The target is an HTH cro/C1-type domain-containing protein.

Target sequence: MQTKIAQYRKEQKVTQEELAEAVNVTRQTIISLENGKYKASLILAHKIAQFFGVTIEEMIIFDREDENI

Starting nanobody, numbered sequentially along the chain: QVQLQESGGGLVQPGGSLRLSCAASGSLARMNVVGWYRQAPGKQRELVAAIDSSGDPIYADSVKGRFTISRDNAKNTVYLQMNSLKPEDTAVYYCTARESGRIGPYWGQGTQVTVSS

Computed backbone of the complex, before any changes:
């Protein structure tokens, strides 16, 4: 799963620890999300999107296969 | 609860300049980062510039050298000086501010900037 989480976090001057605390996960979970190693649940993706004030669609990078459903 | 109100948008010719202002109803001194995003029709919102409480700015590559962000905490106002404007700068510009420890940033309602000959 490719996302803009690291981009938004840096743009909004937020540390990985701050994000993790805000959405009630570990810092390691945030690291794994940013590295594309973890698929967030819908609820977690929603919380992160709310934290940055963006939509899930802005935050998640969909490829062509994801768009052909 | 903080409200943000943008002003200074409008129509300008290529090569021209505009200065955007964003007035906050609350204290900007409490905001750890303030900034500007923009959204052109059919595109996603993108960062233009942000500045933290230490005065350390970030700029999108597409605007570096042309735009300058600043904040005046005494006036509760964020500014974006936009020089050498290009047609691709046409968008709705949104002011944003983030307070540490809150879920989500505050967003303004946006001001239209149109660069056209």
């Amino acid at each position: 799963m490719q996302t803009k989480i690291a981009q938004y976090r840096k743009e909004q001057k937020v540390t990985q620890e701050e994000l993790a605390e805000a959405v009630n996960v570990t810092r390691q979970t945030i690291i794994s999300l940013e590295n594309g190693k973890y698929k967030a649940s819908l609820i977690l993706a929603h919380k992160i999107a709310q934290f940055f004030g963006v939509t899930i669609e802005e935050m998640i990078i969909f490829d062509r296969e994801d768009e052909n459903i | 609860q903080v409200q943000l109100q943008e002003s200074g948008g409008g129509l300008v010719q290529p090569g021209g300049s505009l200065r955007l202002s964003c007035a906050a109803s609350g204290s900007l001194a409490r905001m750890n980062v303030v900034g500007w995003y923009r959204q052109a029709p059919g595109k996603q919102r993108e960062l233009v510039a942000a500045i933290d409480s230490s005065g350390d700015p970030i700029y999108a590559d597409s605007v570096k050298g042309r735009f300058t962000i600043s904040r005046d905490n005494a006036k509760n106002t964020v500014y974006l000086q936009m020089n050498s404007l290009k047609p691709e700068d046409t968008a709705v510009y949104y002011c944003t501010a983030r307070e540490s420890g809150r879920i989500g940033p505050y967003w303004g309602q946006g001001t239209q900037v149109t660069v056209s000959s």

All structures and effects on binding described here were computed, not measured.

## Mutant 1

R98->S and S100->V, both in the binder's CDR3, lowered predicted affinity. The pair removed a positive charge and added a branched hydrophobic side chain. Neither the starting design nor the mutant could be placed reliably on the target, so contacts could not explain the drop.

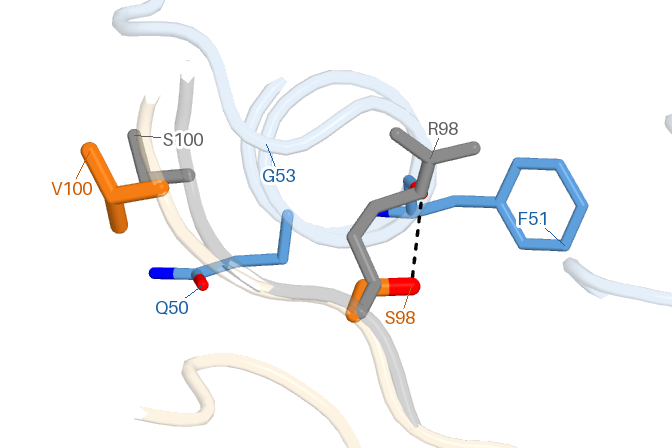
R98->S and S100->V near target Q50, F51 and G53, with the old binder laid onto the new pose (old side chains gray, new ones orange, target residues blue). Throughout, dashed lines are the polar contacts of just the one model drawn; some don't hold up in repeat predictions, and the text doesn't count them.

## Mutant 2

With I58->F in CDR2 and S100->P in CDR3, the modelled interaction got weaker. An aromatic ring offers more surface and proline stiffens a loop, but the binding mode remained too uncertain to judge either change.

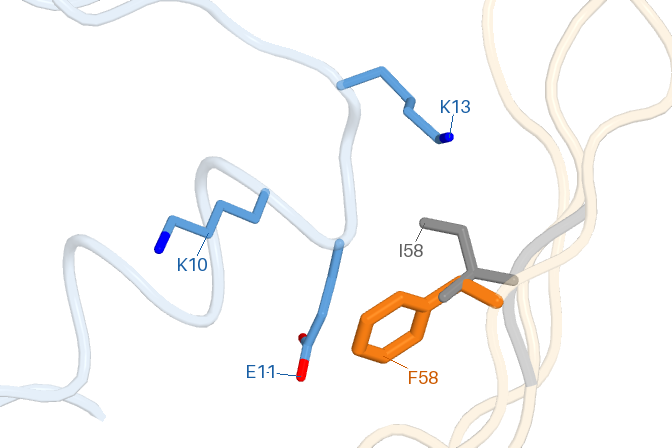
I58->F with target K10, E11 and K13.

## Mutant 3

The CDR3 pair R98->N and S100->Y was inferior to the starting design by the score. Both new side chains can form hydrogen bonds, yet no dependable partners could be assigned to them.

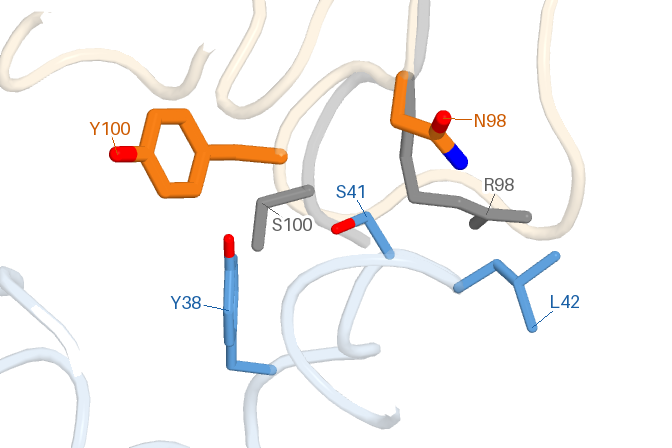
R98->N and S100->Y near target Y38, S41 and L42, with the old binder laid onto the new pose.

## Mutant 4

V33->T in CDR1 and D52->E in CDR2 gave lower predicted affinity. These conservative changes added a hydroxyl and lengthened an acidic side chain, and left the nanobody's position unresolved.

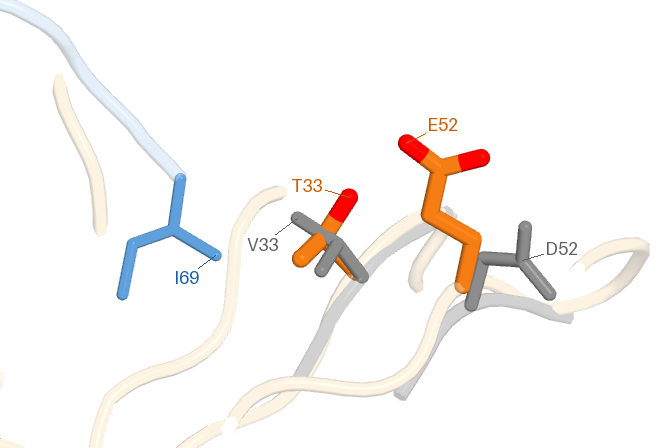
V33->T and D52->E with target I69, the old binder laid onto the new pose.

## Mutant 5

Combining D56->W in CDR2 with I103->L in CDR3 weakened the modelled interaction. A large ring replaced a negative charge, but without a trustworthy complex the cause was unclear. The starting design remained the best design so far.

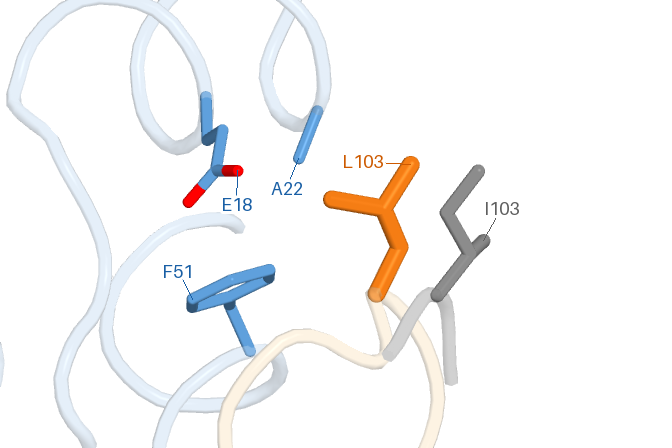
I103->L with target E18, A22 and F51.

## Mutant 6

I58->F together with G104->V in CDR3 raised predicted affinity, and both changes were carried forward. The nanobody now had a well-defined pose, in which F58 lay against target E11 and K13. A flat ring suits the hydrocarbon stretches of such long, charged side chains.

V104 made no lasting contact with the target, though replacing a flexible glycine may have helped shape CDR3. Since I58->F had also been part of the unsuccessful mutant 2, the ring alone could not be credited.

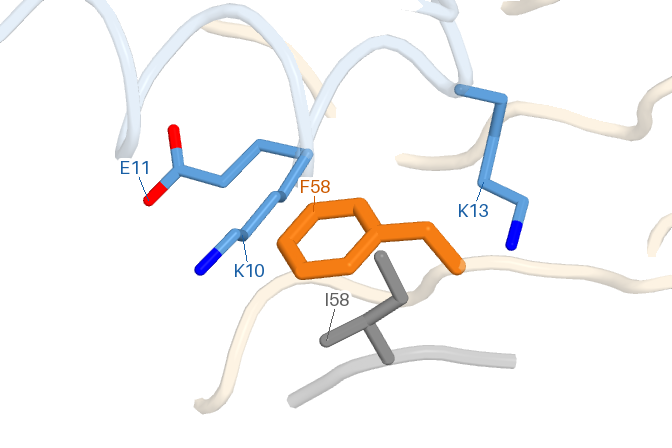
I58->F with target K10, E11 and K13.

## Mutant 7

After F58->E and R98->F, predicted affinity was far lower than for the best design so far. Binder R98 had hydrogen-bonded to target Q12 and the backbone of F51, while also resting against F51. Phenylalanine cannot donate those bonds. At position 58, a carboxylate replaced the ring beside the negatively charged target E11. Either change could have cost the mutant its defined pose.

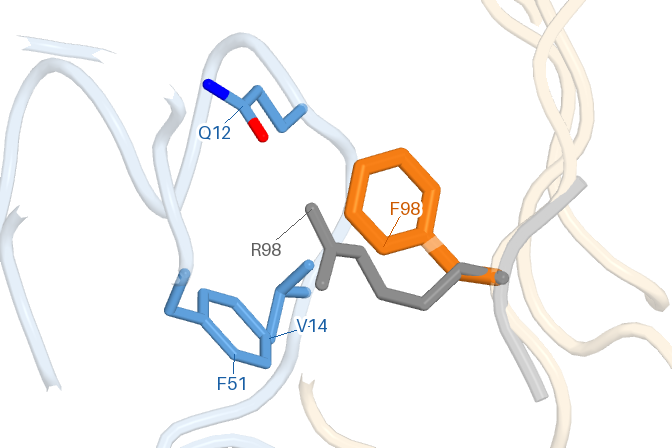
R98->F with target Q12, V14 and F51, the mutant laid onto the earlier design's pose.

## Mutant 8

The single change V33->S made the modelled interaction much stronger and was kept. Valine had only leaned on target K13. Serine preserved that contact and added a hydrogen bond to the backbone of target Q12, while binder A50 gained a contact with Q12.

The likely lesson was that a small polar side chain can reach the target's main chain here and let neighbouring residues settle closer.

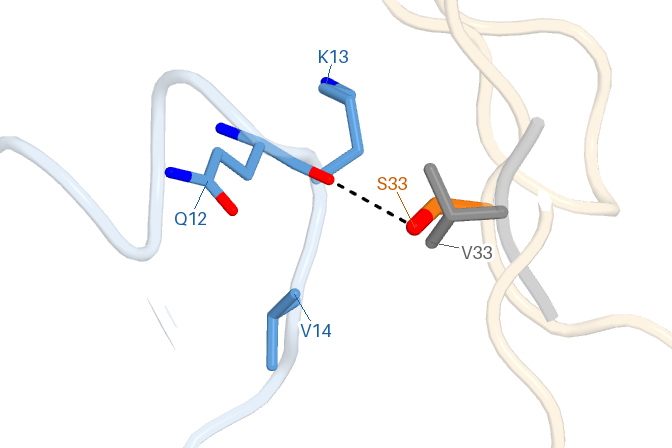
V33->S with target Q12, K13 and V14.

## Mutant 9

S33->N with P57->T in CDR2 proved far inferior by the score. Asparagine bonded to the backbone of target K13, in place of serine's bond to Q12. Binder Y37 also lost its hydrogen bond to Q12, and binder D52 lost its salt bridge with K13. Position 57 only grazed K13 before and after.

The longer side chain may have displaced its neighbours, although removing the proline could also have loosened CDR2.

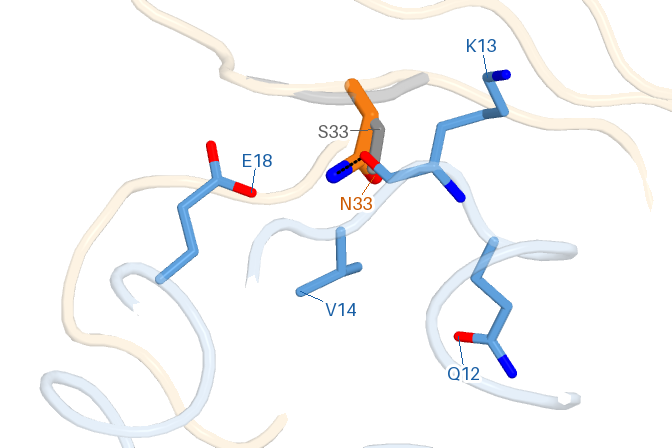
S33->N with target Q12, K13, V14 and E18.

## Mutant 10

Predicted affinity rose with S100->P and G101->K in CDR3, making this the best design so far. The contacts did not explain the gain. S100's hydrogen bond to target E21 disappeared, as did the bond from binder Y37 to Q12. P100 had no consistent partner, and K101, like the glycine before it, only brushed target E21 and A22.

A stiffer loop or long-range attraction between lysine and E21 might have compensated, but the two changes were not tested separately on this design.

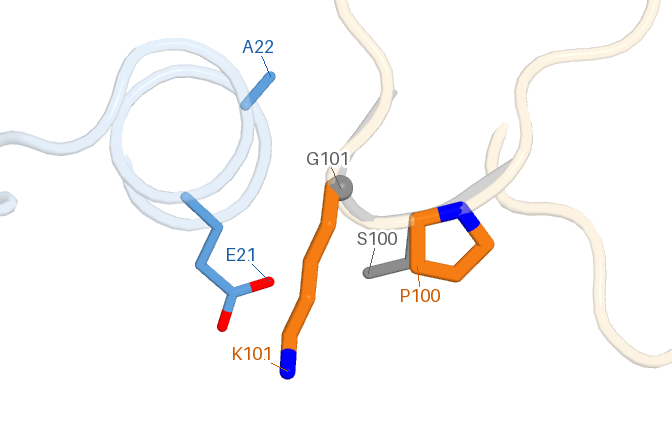
S100->P and G101->K with target E21 and A22.

## Mutant 11

S33->T and A50->G, the latter in CDR2, yielded a weaker modelled interaction. Threonine kept a hydroxyl but lost the backbone bond to target Q12, and now hardly reached Q12 or K13. Glycine gave up alanine's contacts with both.

Framework residue L47 also came away from Q12, and binder D52 lost its packing and salt bridge with K13. A new hydrogen bond from binder S53 to target E18 did not make up for this. Adding a methyl group at one position and removing one at another seemed to spoil a close fit.

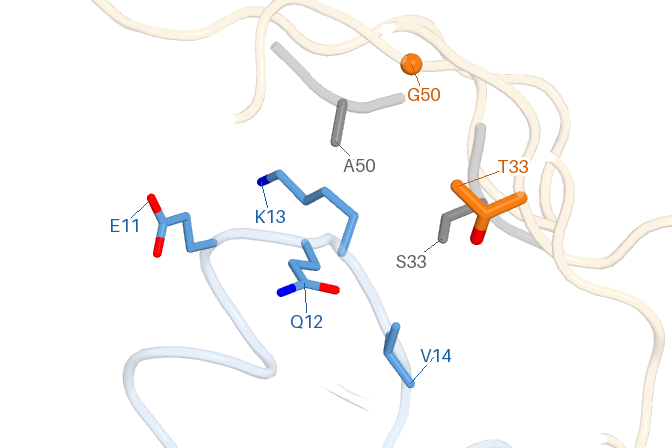
S33->T and A50->G with target E11, Q12, K13 and V14.

## Mutant 12

N32->A in CDR1, paired with the reversion F58->I, lowered predicted affinity sharply, and the pose became uncertain. Binder N32 had rested on target E18, and F58 on E11 and K13. Both replacements were smaller and probably covered less of the target, but their shares of the loss could not be separated.

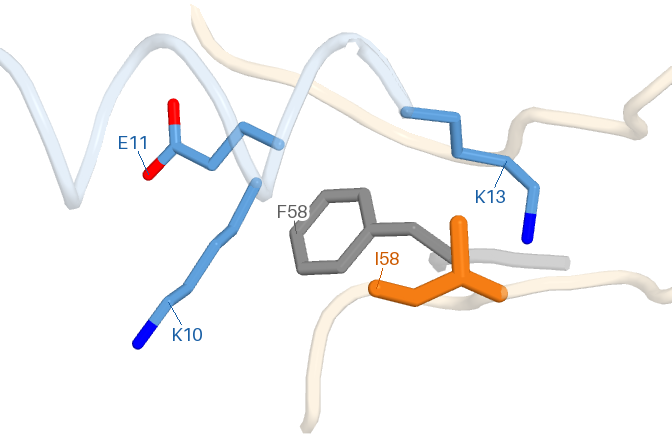
F58->I with target K10, E11 and K13.

## Mutant 13

On its own, S33->R made the modelled interaction much weaker. No reliable complex remained. Arginine was probably too long for the space where serine met the target's Q12 backbone, and it would also have brought a positive charge close to target K13.

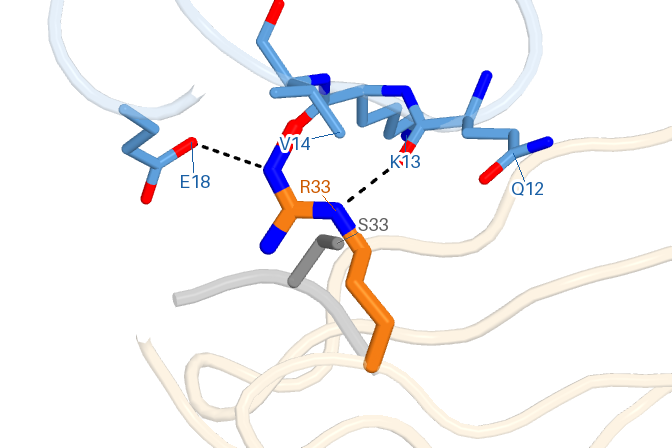
S33->R with target Q12, K13, V14 and E18.

## Mutant 14

I51->V in CDR2 and R98->L were together far inferior by the score, and the binding mode was no longer clear. Binder I51 had made only marginal contact with target K13, whereas R98 had hydrogen-bonded to both Q12 and the F51 backbone. Leucine can pack but cannot supply these bonds, making it the likelier cause, though I51->V might have disturbed the nanobody's own packing.

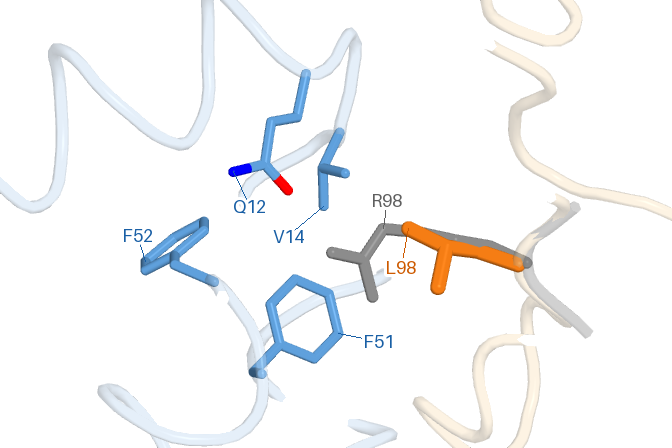
R98->L with target Q12, V14, F51 and F52, the mutant laid onto the earlier design's pose.

## Mutant 15

With D56->Y and K101->E, predicted affinity fell steeply. The mutant could not be positioned with any certainty. Binder D56 had lain against target K13 and formed a salt bridge with it, which neutral tyrosine cannot do. Meanwhile, E101 would have put a negative charge near target E21. Both changes plausibly worsened the charge match.

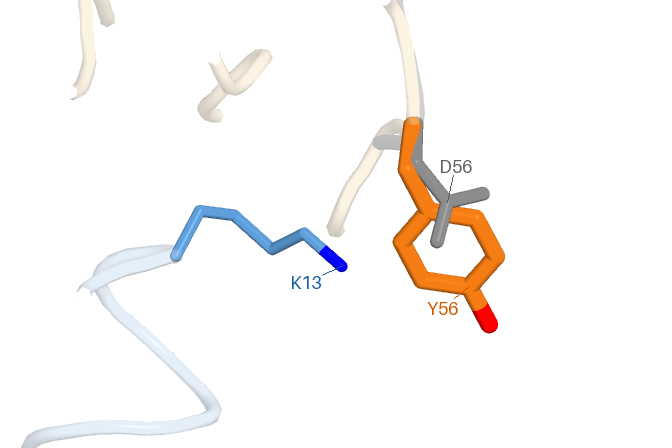
D56->Y with target K13, the mutant laid onto the earlier design's pose.

## Mutant 16

S33->Y alone left predicted affinity far lower, with no settled pose. Tyrosine has a hydroxyl, as serine does, but carries it at the far end of a bulky ring. It probably could neither fit beside target K13 nor reproduce the bond to the Q12 backbone.

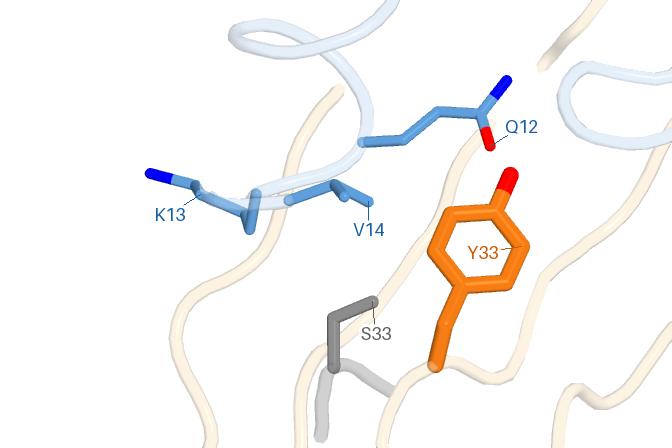
S33->Y with target Q12, K13 and V14.

## The resulting design

Mutant 10 was the best design overall, with far higher predicted affinity than the start and a confidently modelled interface. It carried V33->S, I58->F, S100->P, G101->K and G104->V.

Final sequence: QVQLQESGGGLVQPGGSLRLSCAASGSLARMNSVGWYRQAPGKQRELVAAIDSSGDPFYADSVKGRFTISRDNAKNTVYLQMNSLKPEDTAVYYCTAREPKRIVPYWGQGTQVTVSS

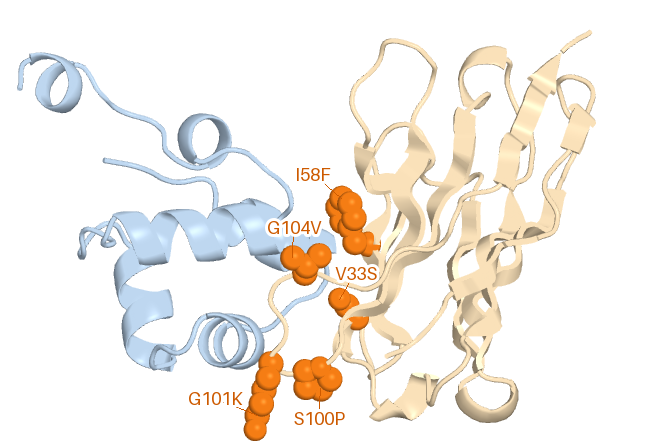
The whole final complex, with the target pale blue, the binder pale orange and side chains that differ from the start as orange spheres.

## What the target wants

The predictions favored a binder built around target Q12 and the adjoining loop residue K13. At binder position 33, they favored serine, small enough to fit and able to bond to the Q12 backbone. Around it, A50 and framework L47 supplied close hydrophobic packing, the acidic D52 and D56 both paired with K13, and the aromatic F58 covered E11 and K13. Binder N32 added a contact with target E18.

CDR3 held a second patch. Binder R98 linked target Q12 to the backbone of F51, a role suited to a long hydrogen-bond donor, while the hydrophobic I103 lay against K47, Q50 and F51. P100, K101 and V104 arrived in favorable pairs of changes but made little direct contact, so their individual value remained uncertain.

The clearest thing to avoid, according to the predictions, was bulk at position 33. Mutants that replaced R98, removed the acid at 56 or the ring at 58, or trimmed A50 also did worse, although each carried a second change that may have shared the blame.